# A nanobody on an excisionase-family DNA-binding domain

The surface this nanobody covers is made of short stretches of helix and the loops beside them, with leucines and isoleucines lying among charged side chains. It belongs to an excisionase-family DNA-binding domain protein from Tsukamurella.

Target sequence: MTTTQTNPSTTSDIDELRSRAAISIPRAGEILGISRANAYSLADRGELPSIALGGRRLVPTAALRAMLGVEA

Starting nanobody: QVQLQESGGGLVQAGGSLRLSCTVSGRTYAIGILGWFRQAAGKGREFVAAMNWRSGDTYHTDSVKGRFTISKDSAKNTMYLQMNSLKPEDTAVYYCAHSVTVIGPRSEDRYHNWGQGTQVTVSS

All structures and binding effects here are computed, not measured. Residues are numbered sequentially along each chain, without an antibody numbering scheme. Every mutation is in the binder, and each trial is built on the running best and compared with it.

## The three CDR loops across the site

Do R27L and H98A improve complementarity with the target?

Prediction: No, binding worsens, and the starting design remains the running best. The binder's Arg27, in CDR1, forms a salt bridge with target Asp13 and a hydrogen bond to the backbone of target Glu30, while His98, in CDR3, only grazes target Leu32. The variant has no reliable placement, but a leucine side chain can supply neither polar link, which may contribute.

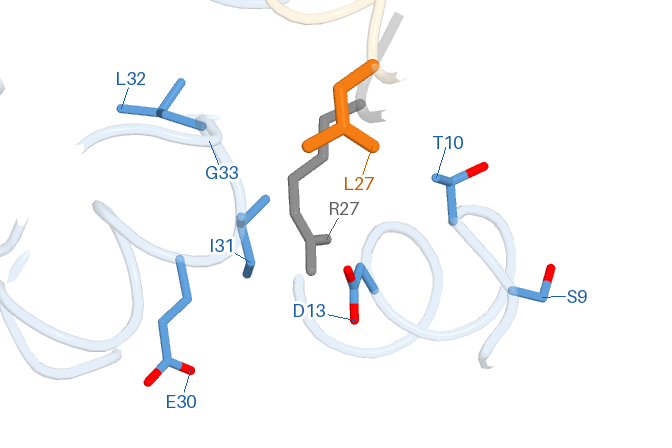
R27L near target Asp13 and Glu30, with the old side chain in gray, the new one in orange and target residues in blue. In every panel, a dashed line is a polar contact in that particular model; the discussion ignores those that don't recur across predictions.

Do R54G, H98G and T101D render the binder less effective?

Prediction: Yes, far less effective, so all are discarded. The binder's Arg54, in CDR2, hydrogen-bonds to the backbone of target Leu68, and its Thr101, in CDR3, rests on target Leu42. No dependable complex emerges. Glycine removes the arginine's reach, and aspartate may be repelled by nearby target Glu47.

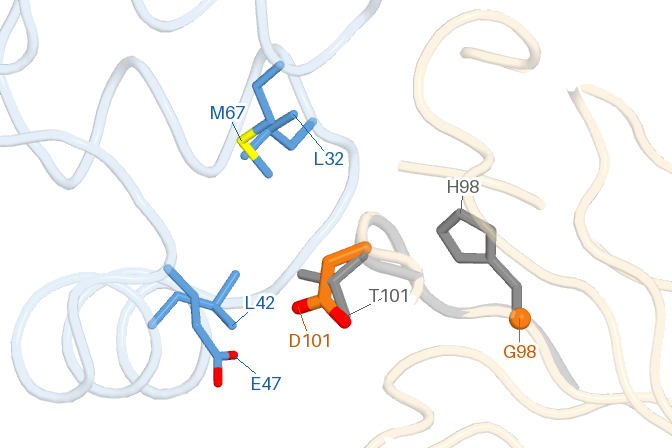
T101D and H98G laid onto the earlier design's pose, near target Leu32, Leu42 and Glu47.

How would you describe the impact of Y29D and A30L on binding?

Prediction: Strongly negative, most likely, and neither is kept. The binder's Tyr29 lies against target Thr10, Ile14, Ile31 and Leu68 and hydrogen-bonds to the Ile31 backbone, while its Ala30 meets target Leu32. The variant's position is uncertain. A charged aspartate is probably a poor substitute for a ring on this largely nonpolar patch.

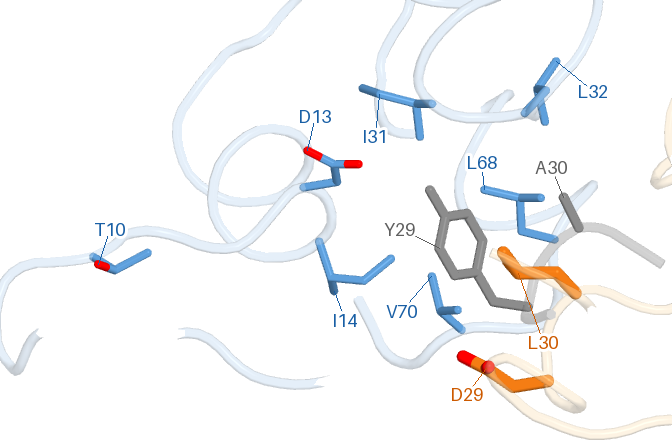
Y29D and A30L near target Thr10, Ile31, Leu32 and Leu68.

Do S107D and D109W disrupt association with the target?

Prediction: No, association is promoted, and both enter the running best. Neither original CDR3 residue has a lasting contact, nor does the new Asp107. The binder's Trp109, however, lies against target Arg45. An indole ring suits arginine's flat, charged group, making this the likelier source of the gain, although the mutations are not tested apart.

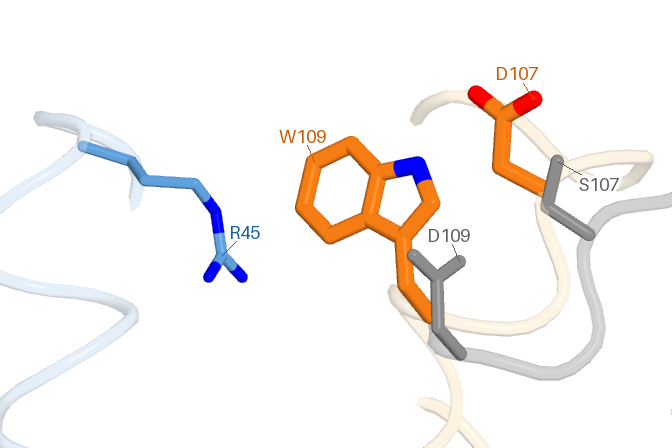
D109W and S107D, shown with target Arg45.

## CDR1 and the flanks of CDR3

Before R27T and A30V go on an order sheet, do they hurt binding?

Prediction: Yes, binding suffers, and the running best stands. The binder's Thr27 merely brushes target Thr10, giving up the arginine's links, and Val30 loses target Leu32. CDR1 seems to slide: its Thr28 gains a hydrogen bond to target Thr10, while its Tyr29 leaves target Ile31 and Leu68 for Val70. The new contacts apparently do not repay those lost.

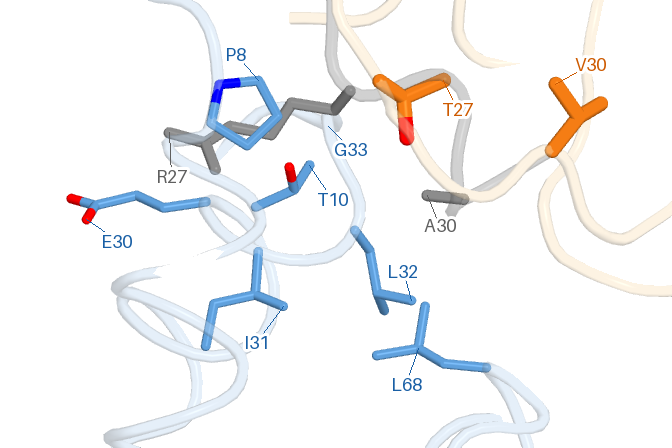
R27T and A30V near target Thr10, Glu30, Ile31 and Leu32.

What do Y29W and R110F do to the strength of the complex?

Prediction: They weaken it greatly and are dropped. The binder's Tyr29 here hydrogen-bonds to target Asp13 as well as the Ile31 backbone. Its Arg110, in CDR3, forms a salt bridge with target Glu47, despite lying near the like-charged Arg45. The variant cannot be placed with confidence, but it lacks both the tyrosine hydroxyl and the charge needed for that bridge.

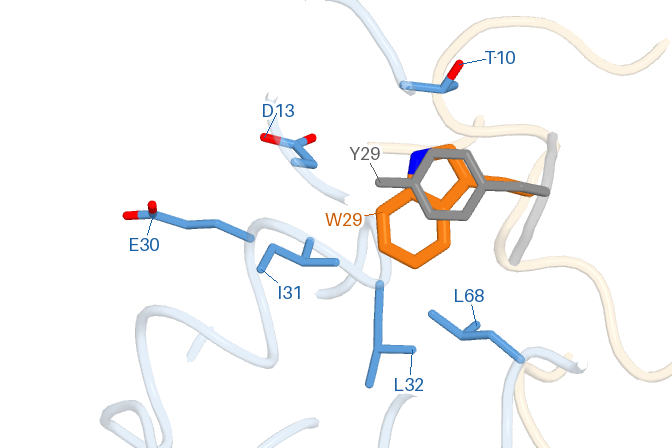
Y29W laid onto the earlier design's pose, near target Asp13, Ile31 and Leu68.

Do A30M and I103H improve the fit to the target?

Prediction: No, binding worsens sharply, so neither stays. The binder's His103 lies against target Glu47 as the isoleucine does, but Met30 loses target Leu32. Elsewhere, binder Tyr29 comes off target Ile31, and binder Val100 off target Leu32 and Met67, though binder Gln1 and Ile31 pick up contacts. The longer side chain at 30 may be unseating its neighbours.

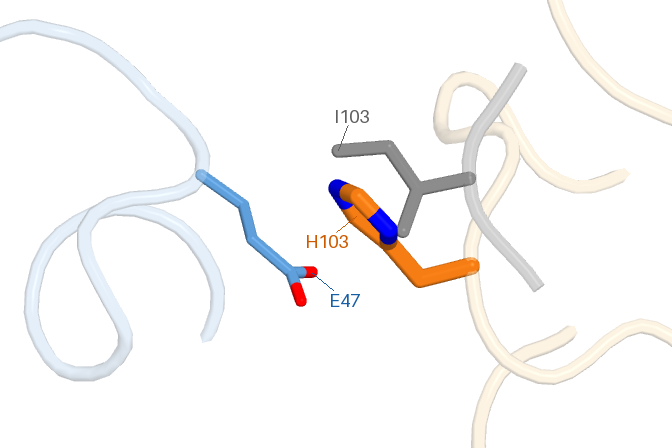
I103H beside target Glu47.

Do R27M, H98F and H112Y make the binder less effective?

Prediction: Yes, much less effective, and the running best is unchanged. Methionine cannot reproduce the salt bridge of binder Arg27. In CDR3, His98 has no stable contact, whereas His112 nestles against target Ile34 and Leu42. Larger rings might crowd this area, but without a trustworthy model of the complex the cause stays open.

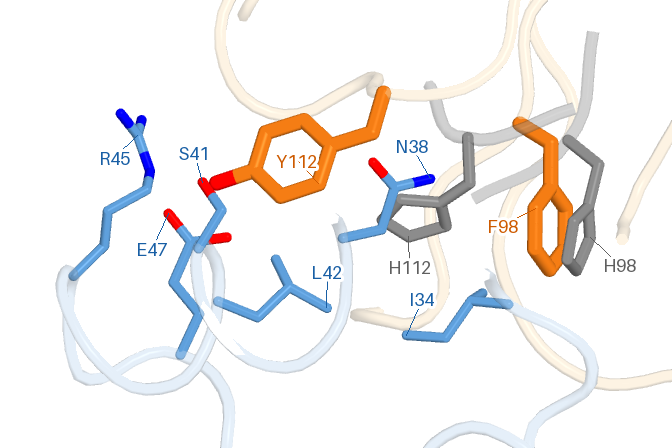
H112Y and H98F near target Ile34, Asn38 and Leu42.

## The target's Glu30 and Glu47 regions

What is the impact of R27I and T101I on binding?

Prediction: Very negative, most likely, and both are set aside. The binder's Arg27 holds target Asp13 and the Glu30 backbone, while its Thr101 now only skims target Leu42, Glu47 and Met67. No convincing binding mode appears. Both mutations remove hydrogen-bonding groups near acidic target residues, a plausible cost.

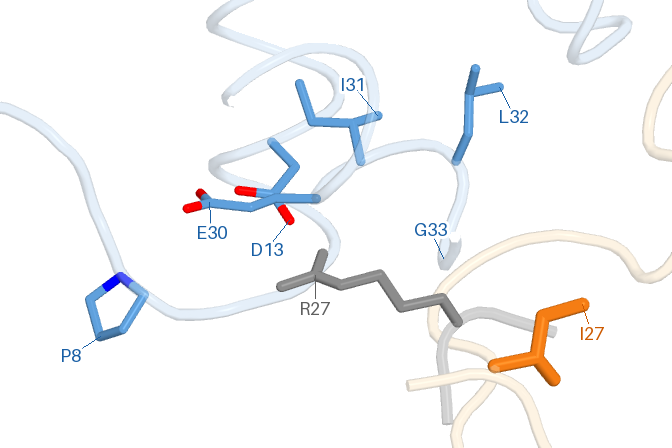
R27I near target Asp13, Glu30 and Ile31.

Do R27Q and I103L disrupt the binder's association with the target?

Prediction: No, they promote it, and both are carried forward. The binder's Gln27 gives up the salt bridge to target Asp13 but keeps the hydrogen bond to the Glu30 backbone and lies along Leu32 and Gly33. Its Leu103 meets target Glu47 just as the isoleucine does. The salt bridge thus looks dispensable, though the contacts do not show which mutation brings the gain.

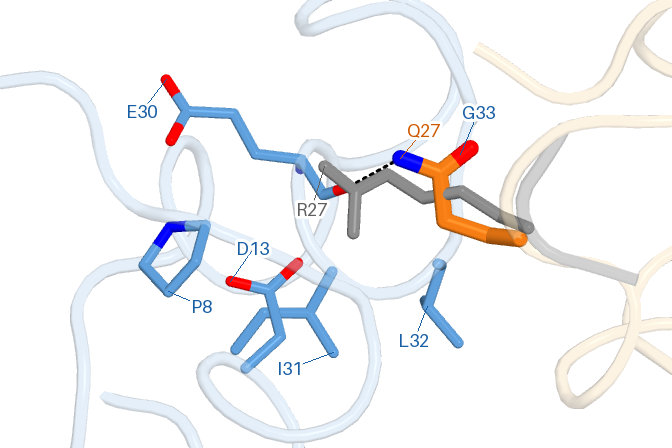
R27Q near target Glu30, Leu32 and Gly33.

Before anyone orders Q27E and R54Y, do they hurt binding?

Prediction: Yes, binding suffers badly, so neither is retained. The binder's Gln27 hydrogen-bonds to the backbone of target Glu30, and its Arg54 to those of target Met67 and Leu68. The variant finds no settled position. Glutamate has glutamine's shape but cannot donate a hydrogen bond and brings negative charge toward target Glu30, while tyrosine lacks arginine's flexible reach.

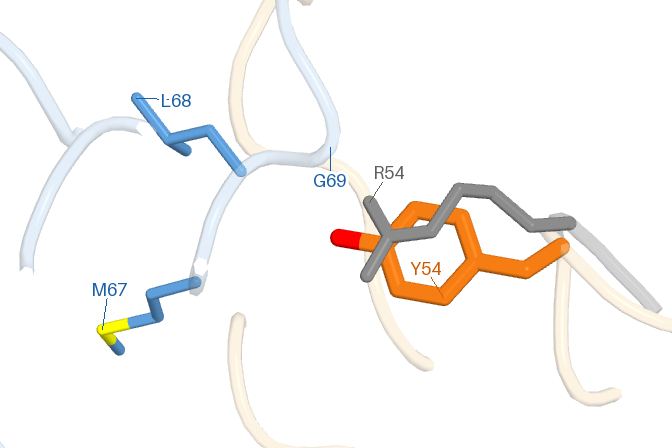
R54Y laid onto the earlier design's pose, near target Met67 and Leu68.

What do Y29W and L103Y do to the strength of the complex?

Prediction: They weaken it, and the running best holds. The binder's Trp29 still touches target Thr10 and Leu68, but loses Ile14 and Ile31, including the backbone hydrogen bond. Its Tyr103 loses the leucine's contact with target Glu47. Bigger rings reach less of the target here, suggesting that shape matters more than bulk.

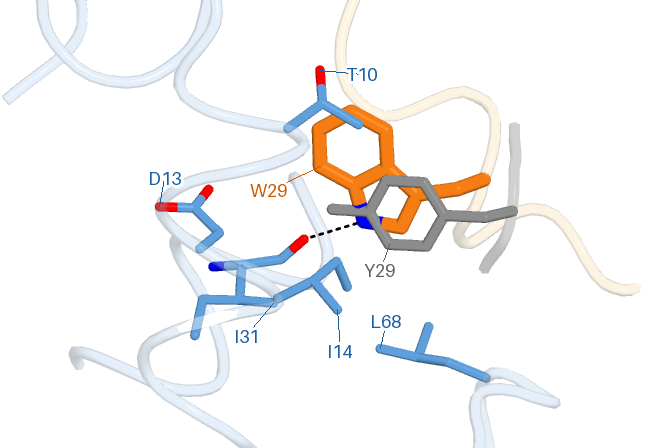
Y29W near target Thr10, Ile14, Ile31 and Leu68.

## Around the target's Leu32, Leu42 and Met67

Do R54G and T101Y improve complementarity at the interface?

Prediction: No, binding becomes far worse, and both are left behind. The binder's Arg54 reaches the backbone of target Met67 and Leu68, and its Thr101 sits lightly among target Leu42, Glu47 and Met67. The new arrangement is unresolved. Glycine presumably forfeits the arginine's bonds, and tyrosine may be too large for the threonine's place.

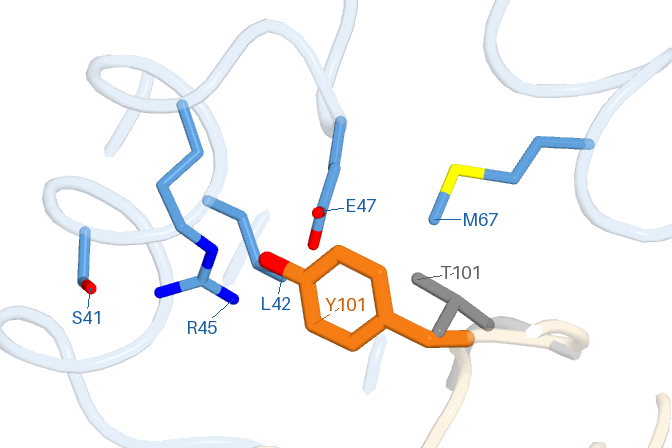
T101Y laid onto the earlier design's pose, near target Leu42, Glu47 and Met67.

Do V100L, L103V and W109P render the binder less effective?

Prediction: Yes, far less effective, and none is kept. In CDR3, Val100 fits against target Leu32 and Met67, Leu103 against target Glu47, and Trp109 against target Arg45. With no reliable complex to inspect, the loss cannot be apportioned. Proline does remove the aromatic face, and it could also distort the loop.

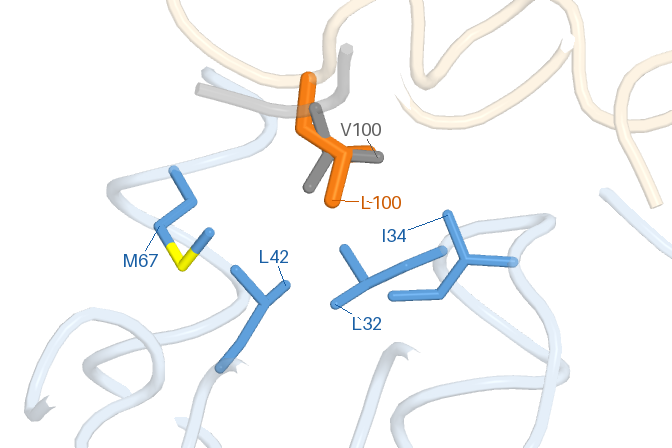
V100L near target Leu32, Leu42 and Met67.

How would you describe the effect of A30M and L103A?

Prediction: Strongly negative, most likely, leaving the running best as it is. The binder's Ala30 sits against target Leu32 and its Leu103 against target Glu47, but the variant has no clear docking position. Methionine may again be too long for a close approach, while alanine may be too short to reach the glutamate.

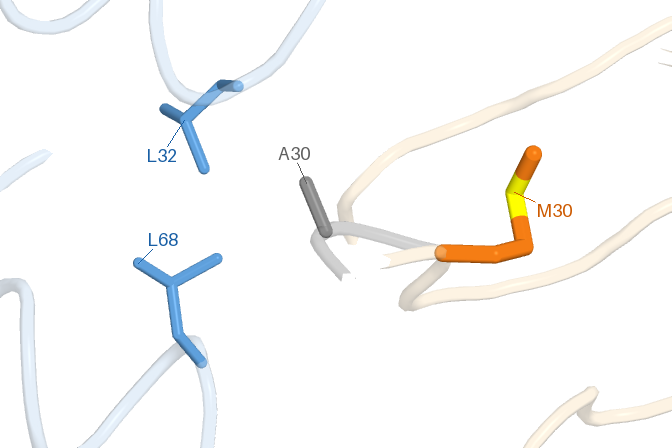
A30M near target Leu32 and Leu68.

Do Y29N, V100I and T101W disrupt association?

Prediction: Yes, severely, so none goes forward. Asparagine replaces the binder ring that spans target Thr10, Ile14, Ile31 and Leu68. The other mutations enlarge adjacent CDR3 residues facing target Leu32, Leu42 and Met67. The variant's placement is doubtful, and lost packing in one loop or crowding in the other could be responsible.

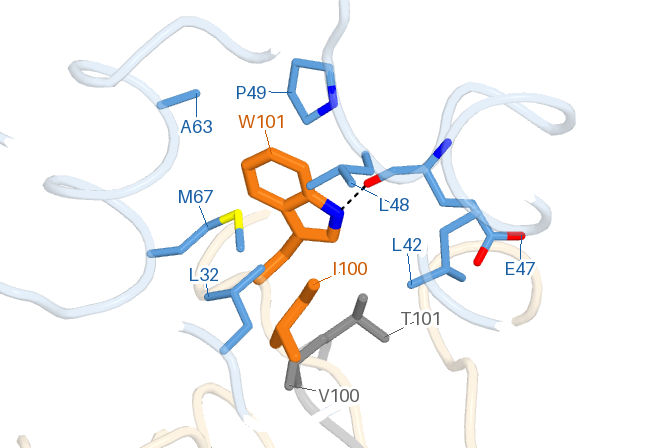
V100I and T101W near target Leu32, Leu42, Glu47 and Met67.

Before G32S, T101N and V102A are ordered, do they hurt binding?

Prediction: No, they help, and all join the running best. The binder's Asn101 forms a hydrogen bond with target Glu47, which the threonine only brushes. Binder positions 32, in CDR1, and 102, in CDR3, make no lasting contact before or after, and Gln27 loses its bond to the target's Glu30 backbone. An amide donating to a carboxylate is a plausible source of the gain, though the other mutations could help shape the loops.

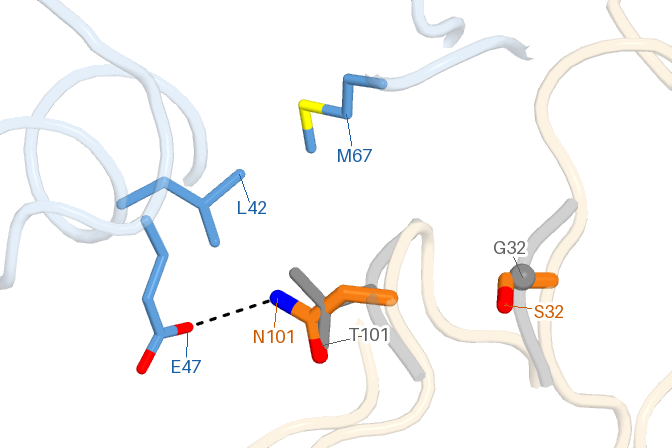
T101N and G32S, shown with target Leu42, Glu47 and Met67.

What do V100L and N101H do to the strength of the complex?

Prediction: They weaken it greatly and are not adopted. The binder's Val100 now touches target Leu32, Leu42 and Met67, and its Asn101 bonds to target Glu47. No credible complex is found for the variant. Leucine may overfill the valine's niche, and histidine, although able to donate a hydrogen bond, may not match asparagine's geometry.

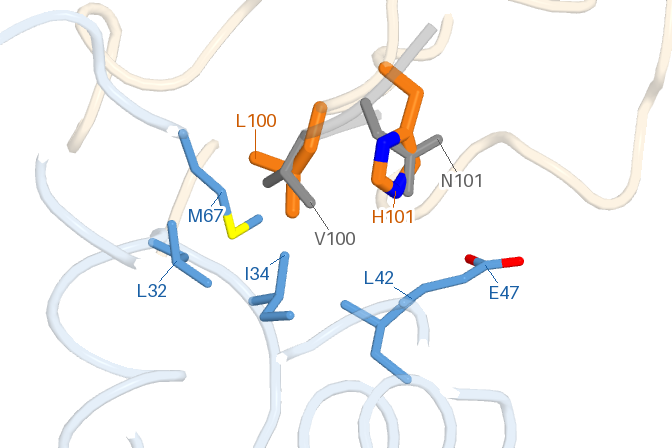
V100L and N101H near target Leu32, Leu42, Glu47 and Met67.

Do G26A, Y29N and N101L improve the fit to the target?

Prediction: No, binding worsens greatly, and the running best stays. The binder's Gly26, in CDR1, has no persistent contact, but its Tyr29 covers target Thr10, Ile31 and Leu68, and its Asn101 bonds to target Glu47. The variant's position is undetermined. A small polar group facing the nonpolar patch and a nonpolar one facing the carboxylate probably mismatch both sites.

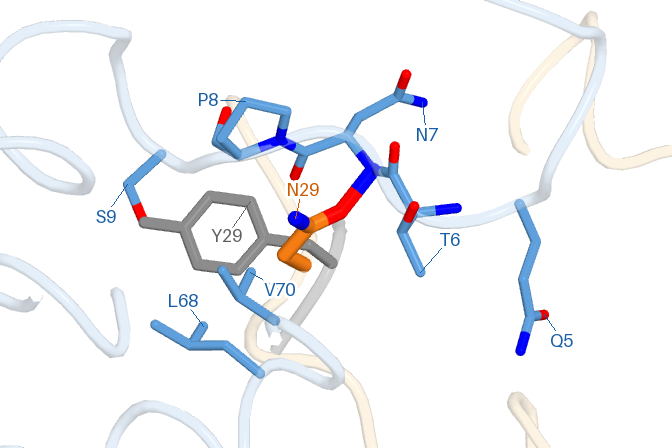
Y29N, shown with target Pro8, Ser9, Leu68 and Val70.

## The interface as a whole

The best design overall carries R27Q, G32S, T101N, V102A, I103L, S107D and D109W. It is predicted to bind far better than the starting nanobody, with a confidently modelled interface.

Final sequence: QVQLQESGGGLVQAGGSLRLSCTVSGQTYAISILGWFRQAAGKGREFVAAMNWRSGDTYHTDSVKGRFTISKDSAKNTMYLQMNSLKPEDTAVYYCAHSVNALGPRDEWRYHNWGQGTQVTVSS

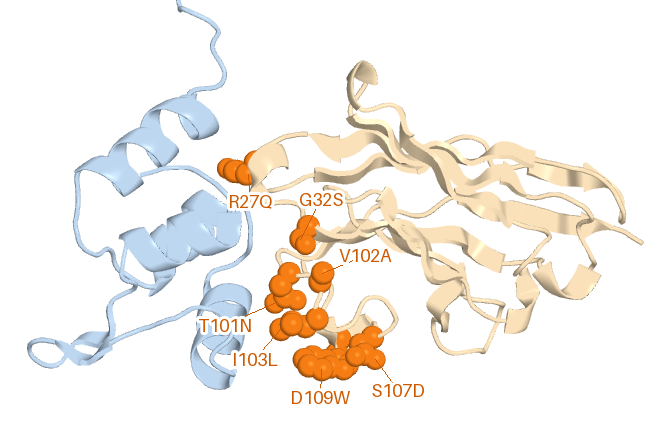
The whole final complex, with the target in pale blue, the binder in pale orange and side chains that differ from the start as orange spheres.

Because mutations come in groups, the preferences at single positions are inferences. On the target's nonpolar surface, the predictions favor tyrosine at binder position 29 against target Ile31 and Leu68, a small alanine at 30 against target Leu32, and a compact valine at 100 among target Leu32, Leu42 and Met67. The binder's His112 covers target Ile34, Asn38 and Leu42.

Around the target's Glu47, they favor a small hydrogen-bond donor, asparagine, at binder position 101, leucine at 103 and a salt-bridging arginine at 110, with tryptophan at 109 against target Arg45. Exposed target backbone offers further holds: binder Arg54 bonds to Met67, and binder Val2 and Asn113 to Gly33. Position 27 appears to suit a long polar side chain, glutamine or arginine.

The predictions argue against replacing binder Tyr29 or Arg54, enlarging positions 30 or 100, and putting acidic or nonpolar side chains at 27 or 101. Position 101 also seems to have little room for a ring.